Mutating a nanobody against a DUF4258 domain-containing protein

The target is a DUF4258 domain-containing protein from Eubacteriales.

Target sequence: MDPKIVIRRAAENEEYYFDLPHALEEADKDAITVYDVEEVMIKGKINQKNPSKNRYRLRYKDIQIVVELVNCEVNIITVMREDRRDNYGKNL

Starting nanobody, numbered sequentially along the chain: QVQLQESGGGLVQAGGSLRLSCAASGSDISKFVMGWYRQAPGKQRELVAVIFRKQINYADSVKGRFTISRDNAKNTVYLQMDSLRPEDTAVYYCNAWDPDTTAERYWGQGTQVTVSS

Predicted structure:
């Protein structure tokens, strides 16, 4: 199954989870709303994968999220605005 | 613009139970991140429990003893505290924010919980 399709459907159906409260607090610090996160899940592109952990970094506009697929669940692990120099080459 | 009012605190013996309530006004909290935090004297405020949509999370120190719940019809969040211990003694604060906006975080004024040995 294509992970991009799984992630998009999770957002469209609100069938996903956050690493609470951490992921939402990090989003808030960067002025990123849950609406923005869902937009990245739907419209974003996977630009980094770690298949051994089932983790995927998605990007849309200047927002990146890290998603983990575990036990048929889509989990939002972290959310950030891209700072060109600070985010370059960072590991999942 | 959201106002939060905690109630239900008090003095209780170790092993006892209390139920805290957080009544909200000014906005419908059904879509908010709602949480309970606590602060003991001289310590930083710490997360106790949080609820968002269907998802709930607890601090490790309260898992199995505390239960957060939400009644959207009453615009109220609860914290059921069972098997209370002296280390649970703190001021408990209700927290709310709408993660669909970059809205302000809202805090109640707190309710004292004191657990005697």
């Amino acid at each position: 199954m294509d992970p991009k399709i799984v992630i998009r459907r999770a957002a469209e159906n609100e069938e996903y989870y956050f690493d609470l409260p951490h992921a939402l607090e990090e989003a808030d610090k960067d002025a990123i709303t849950v609406y923005d996160v869902e937009e990245v899940m739907i419209k974003g592109k996977i630009n980094q994968k770690n298949p051994s952990k089932n983790r995927y970094r998605l990007r849309y506009k200047d927002i990146q999220i890290v998603v983990e697929l575990v036990n048929c669940e889509v989990n939002i692990i972290t959310v950030m605005r891209e700072d060109r120099r600070d985010n370059y080459g960072k590991n999942l | 613009q959201v106002q939060l009012q905690e109630s239900g605190g008090g003095l209780v013996q170790a092993g006892g139970s209390l139920r805290l309530s957080c009544a909200a006004s000014g906005s419908d909290i059904s879509k908010f991140v709602m949480g309970w935090y606590r602060q003991a004297p001289g310590k930083q405020r710490e997360l106790v429990a949080v609820i968002f949509r269907k998802q709930i999370n607890y601090a490790d120190s309260v898992k199995g003893r505390f239960t957060i719940s939400r009644d959207n019809a009453k615009n109220t969040v609860y914290l059921q505290m069972d098997s209370l211990r002296p280390e649970d003694t703190a001021v408990y604060y209700c927290n709310a924010w709408d993660p669909d906006t970059t809205a302000e975080r809202y805090w109640g004024q707190g309710t004292q919980v004191t657990v005697s040995s």

All structures and binding effects described here are inferred by computation, not observed in experiments.

1. Problem: Pro99, in the binder's CDR3 loop, rests against target Val34, and their backbones share a hydrogen bond. What does P99Y do? Solution: The mutant comes out behind in the prediction, so the starting design remains the parent sequence. Tyr99 still touches Val34, but the hydrogen bond is gone, and binder Val33 replaces Phe52 against target Leu24. Proline's rigid ring probably holds the backbone in position for that bond.

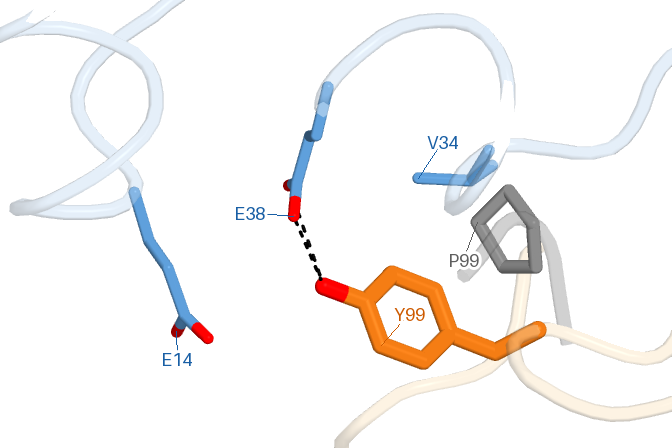
P99Y near target Glu14, Val34 and Glu38, with the old binder laid onto the new pose (old side chain gray, new orange, target residues blue). Dashes in these pictures mark polar contacts in a single prediction; the text follows the consensus of the predictions, so the two can differ.

2. Problem: Binder Gln55 in CDR2 lies against target Tyr17 and Leu20 and hydrogen-bonds to the Phe18 backbone, while Thr102 in CDR3 touches target Ala31. How do Q55Y and T102M fare together? Solution: The mutant is far less likely to bind, by the model, and is dropped. It cannot be placed reliably on the target. Either larger side chain might crowd the interface, but their effects cannot be separated.

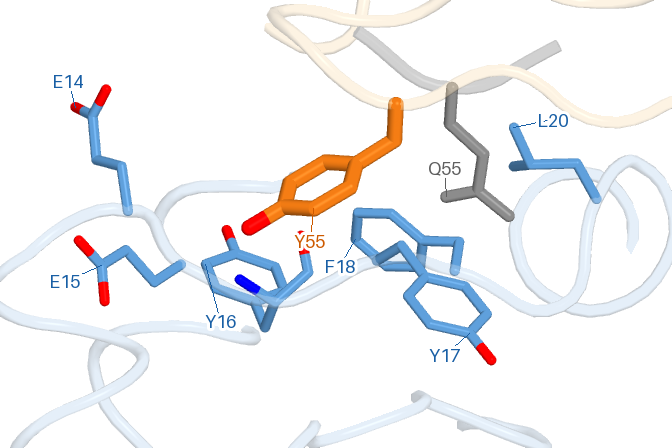
Q55Y with target Glu14, Glu15, Tyr16, Tyr17, Phe18 and Leu20.

3. Problem: In CDR2, Phe52 sits against target Phe18, Leu20 and Leu24. Its neighbour Arg53 forms salt bridges with target Glu14 and Glu38 and a hydrogen bond with Tyr16. What follows from F52M with R53L? Solution: The modelled interaction gets much weaker, and the parent sequence stays. No dependable bound arrangement emerges. Leucine cannot form salt bridges, a plausible cause, though losing the aromatic ring may also matter.

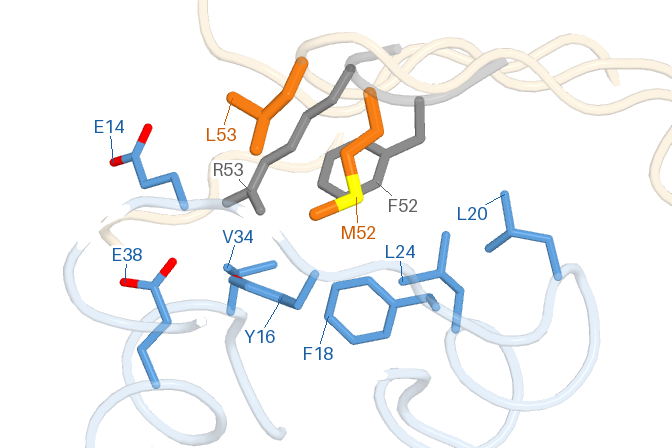
F52M and R53L with target Glu14, Tyr16, Phe18, Leu20, Leu24, Val34 and Glu38.

4. Problem: What if F52V alone shrinks the binder side chain that covers target Phe18, Leu20 and Leu24? Solution: Predicted binding is about the same, and the mutation is not kept. The binder shifts so that Val52 meets target Phe18 and Val34, while its Leu47 and Val50 reach target Leu20 and Leu24, respectively. This hydrophobic repacking may offset the hydrogen bonds that binder Arg53 and Gln55 lose.

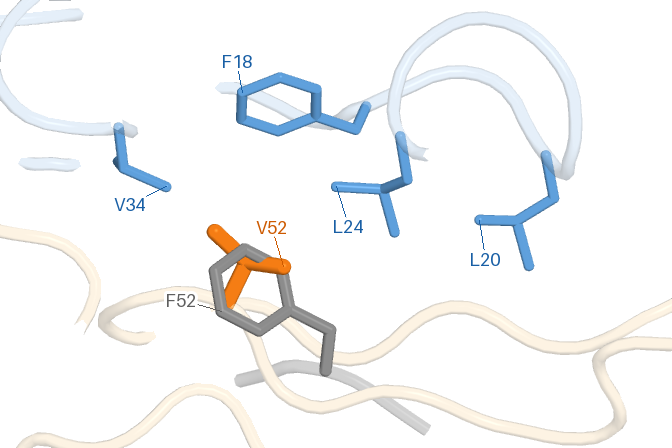
F52V among target Phe18, Leu20, Leu24 and Val34.

5. Problem: Arg105 in CDR3 forms a salt bridge with Asp28, on a target helix. What is the effect of R105I? Solution: The mutant draws level in the prediction, leaving the parent sequence in place. Ile105 only grazes Asp28, and binder Trp97 gains contact with target Glu25. The salt bridge appears dispensable, perhaps because water competes for both charges.

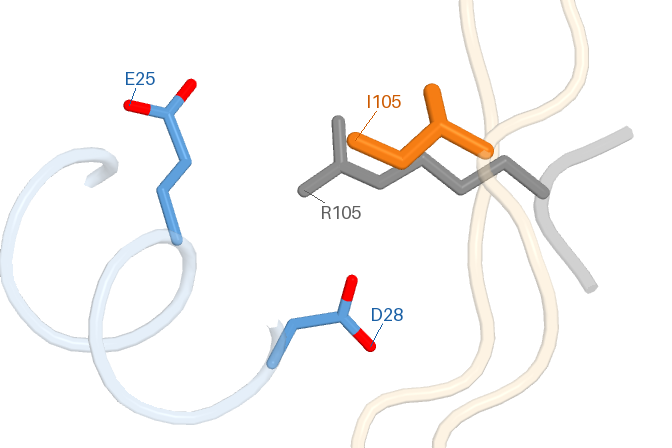
R105I beside target Glu25 and Asp28.

6. Problem: How does the binder respond when R105H replaces that same arginine, the partner of target Asp28? Solution: This mutation is predicted to stabilize the complex and enters the parent sequence. His105 makes a hydrogen bond to Asp28 in place of the salt bridge. Histidine may suit the site because it offers a polar contact that isoleucine cannot, with less flexibility to give up than arginine.

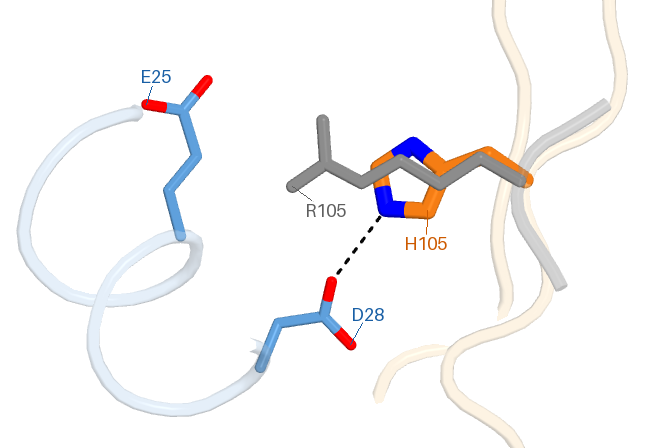
R105H beside target Glu25 and Asp28.

7. Problem: Binder Gln55 touches Tyr17 and Leu20 in a target loop and hydrogen-bonds to the Phe18 backbone. What does Q55D bring? Solution: The mutant falls far behind in the prediction and is discarded. Aspartate keeps all those contacts, and only the one between binder Val50 and target Pro21 disappears, so contacts explain little. A negative charge may be costly near a loop bearing Glu14 and Glu15.

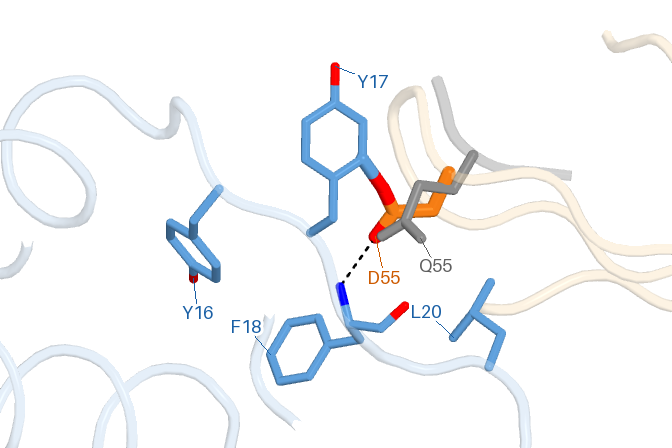
Q55D with target Tyr16, Tyr17, Phe18 and Leu20.

8. Problem: Asn57 in CDR2 hydrogen-bonds to the backbone of target Leu20, and Ala103 in CDR3 just brushes target Asp28. What happens with N57S and A103T? Solution: The modelled interaction holds roughly steady, and the pair is not adopted. Ser57 rests on Leu20 without the hydrogen bond, and Thr103 settles against Asp28. Binder Val50 loses target Pro21, and binder Phe52 loses Leu20. Gains and losses may cancel.

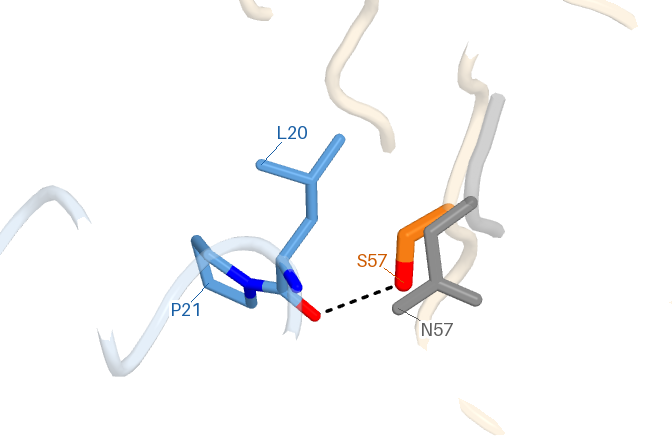
N57S, from the double mutant, near target Leu20 and Pro21.

9. Problem: What does N57S do by itself, replacing the binder asparagine bonded to the backbone of target Leu20? Solution: By the model, binding is about as likely as before, so the parent sequence stands. Serine again trades the hydrogen bond for packing, and binder Val50 again loses target Pro21. This suggests that the bond is replaceable and that A103T adds little alongside Ser57.

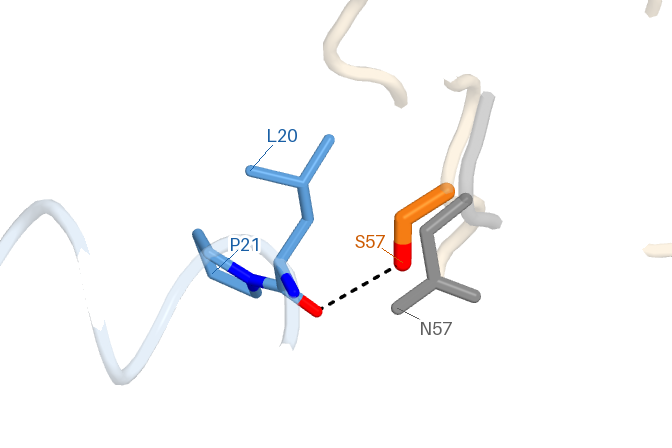
N57S near target Leu20 and Pro21.

10. Problem: Binder Phe52 covers target Phe18, Leu20 and Leu24, while binder Pro99 holds target Val34 through packing and a backbone hydrogen bond. What comes of F52S with P99D? Solution: The pair is predicted to destabilize the complex severely and is set aside. The model finds no convincing way to seat the binder. Putting polar groups at two hydrophobic contacts is a likely cause, though each mutation's share is unknown.

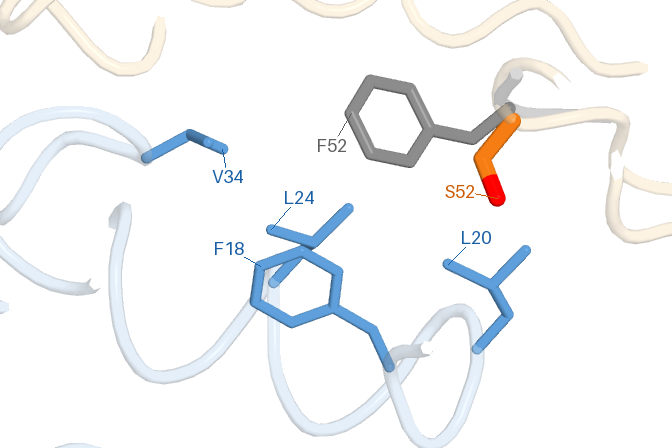
F52S, with the mutant laid onto the earlier design's pose, near target Phe18, Leu20, Leu24 and Val34.

11. Problem: Within CDR3, Pro99 engages target Val34 and Ala103 lightly touches target Asp28. How does a mutant with P99N and A103F compare? Solution: It is much less likely to bind, by the model, and neither mutation is kept. Asn99 hydrogen-bonds to the backbone of target Ile32 and Val34, and Phe103 lies on target Ala31 and Thr33. However, the binder shifts, and its Phe52 leaves target Phe18 and Leu20. The new contacts seem too little to repay that disruption.

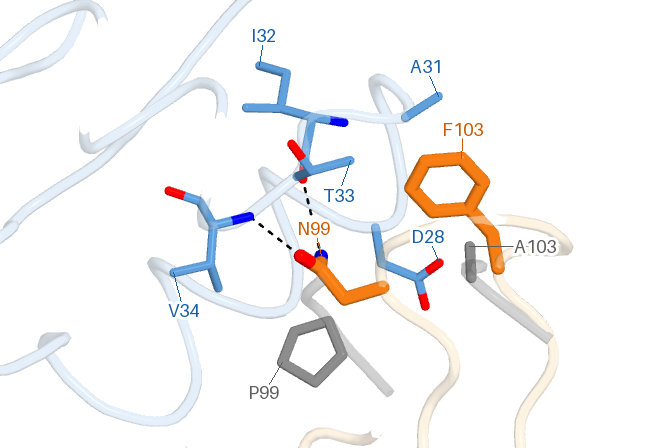
P99N and A103F with target Asp28, Ala31, Ile32, Thr33 and Val34.

12. Problem: Ile56 in CDR2 has no lasting contact with the target, and Ala103 in CDR3 skims target Asp28. What do I56T and A103T do together? Solution: The modelled interaction gets stronger, and both join the parent sequence. Thr56 and Thr103 make only marginal contact with target Leu20 and Asp28, respectively, while binder Thr102 gains contact with target Thr33. These small changes do not clearly explain the gain, and neither mutation can be credited alone.

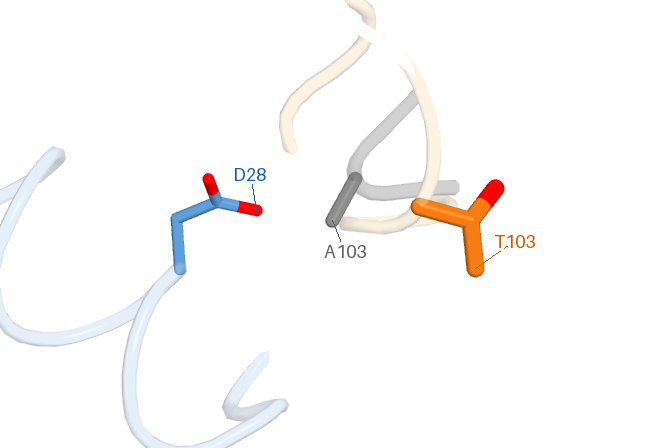
A103T next to target Asp28.

13. Problem: Binder Arg53 pairs with target Glu14 and Glu38 and hydrogen-bonds to Tyr16. What is the result of R53T? Solution: The prediction puts this mutant far behind, so arginine stays. Thr53 makes no consistent contact with the target. A short, neutral side chain presumably lacks both the reach and the charge to join the two glutamates.

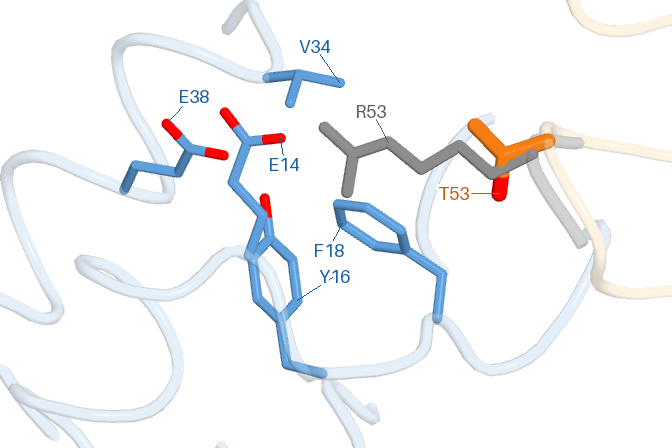
R53T with target Glu14, Tyr16, Phe18, Val34 and Glu38.

14. Problem: Asp100 in CDR3 lies against Tyr35, on a target helix. What does D100Y change? Solution: The mutant comes out ahead in the prediction and becomes the parent sequence. Tyr100 contacts both Val34 and Tyr35 of the target, and binder Arg53 adds packing against target Tyr16. An aromatic ring probably suits this largely nonpolar surface better than a carboxylate does.

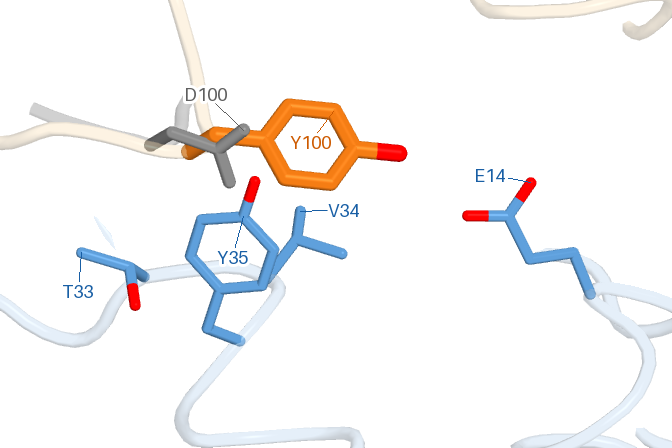
D100Y with target Glu14, Thr33, Val34 and Tyr35.

15. Problem: Lys31 in CDR1 makes no persistent contact with the target. How does K31R fare? Solution: Predicted stability is essentially unchanged, and lysine is retained. Arg31 hardly reaches target Tyr35, so this swap of positive side chains is probably too peripheral to matter.

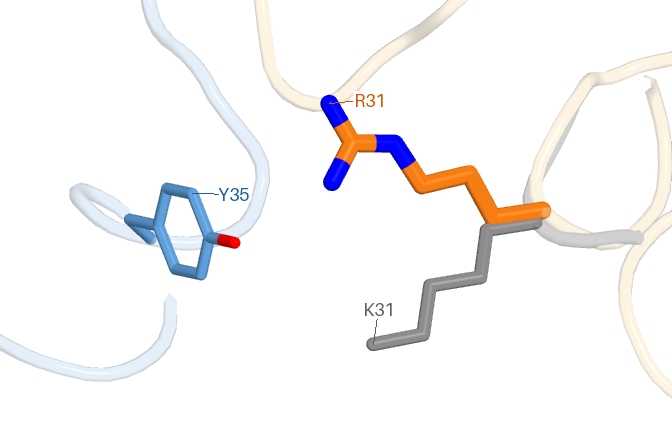
K31R near target Tyr35.

16. Problem: Thr101 in CDR3 has only a glancing contact with target Thr33. What happens with T101V? Solution: The model rates the mutant about even with the parent sequence, which is kept. Val101 touches Thr33 just as lightly, suggesting that neither a hydroxyl nor a methyl group contributes much here.

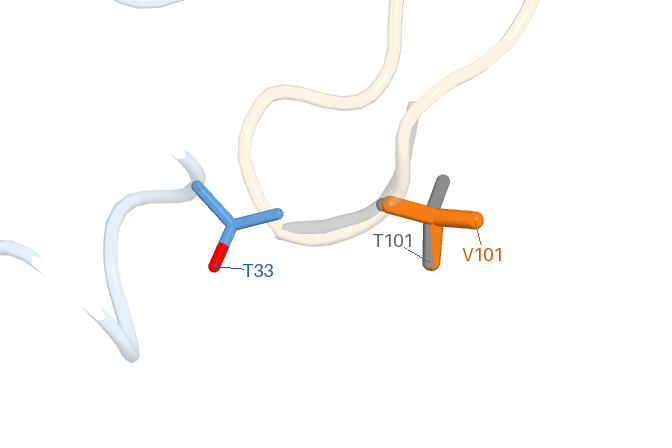
T101V near target Thr33.

17. Problem: Binder Phe52 contacts target Phe18, Leu20 and Leu24, and binder Pro99 touches and hydrogen-bonds to target Val34. What do F52Q and P99Q produce? Solution: The modelled interaction gets far weaker, and the pair is rejected. In a shifted pose, Gln52 keeps only Phe18, Gln99 touches Val34 without the backbone bond, and binder Arg53 loses target Tyr16. Flexible, polar glutamines probably supply neither the hydrophobic cover nor the loop rigidity, although the two effects are not separated.

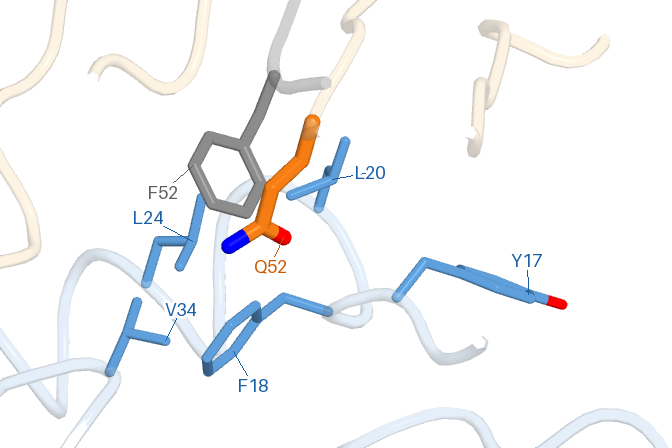
F52Q with target Tyr17, Phe18, Leu20, Leu24 and Val34.

The best design carries I56T, D100Y, A103T and R105H. It comes out far ahead of the starting nanobody in the prediction, with a confidently modelled interface.

Final sequence: QVQLQESGGGLVQAGGSLRLSCAASGSDISKFVMGWYRQAPGKQRELVAVIFRKQTNYADSVKGRFTISRDNAKNTVYLQMDSLRPEDTAVYYCNAWDPYTTTEHYWGQGTQVTVSS

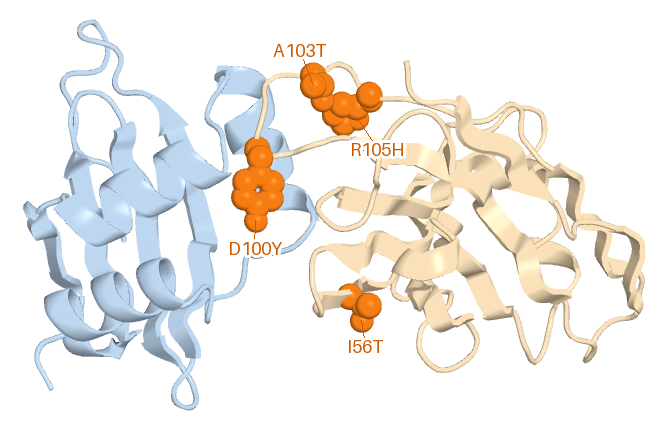
The whole final complex, with the target pale blue, the binder pale orange and side chains that differ from the start as orange spheres.

Against this target, the predictions favor hydrophobic cover for Phe18, Leu20, Pro21 and Leu24, supplied by binder Leu47, Val50, Phe52 and Trp97. Valine is tolerated at position 52 when its neighbours repack. Binder position 53 calls for a long, positive side chain, with arginine bridging target Glu14 and Glu38. The binder's neutral Gln55 and Asn57 hydrogen-bond to the target's loop backbone, though serine also serves at 57.

In CDR3, the predictions favor proline at 99 against target Val34, tyrosine at 100 over target Val34 and Tyr35, and histidine at 105 facing target Asp28, while binder Thr102 rests on target Ala31. Threonines at binder positions 56 and 103 are favored as a pair, and the conservative changes at 31 and 101 make little difference.

The clearest things to avoid in the binder, by the model, are losing Arg53, placing aspartate at 55 and exchanging Pro99 for tyrosine. Every other replacement of Pro99 also falls behind, as do polar residues at 52 and the bulkier pair at 55 and 102, although that evidence comes only from double mutants.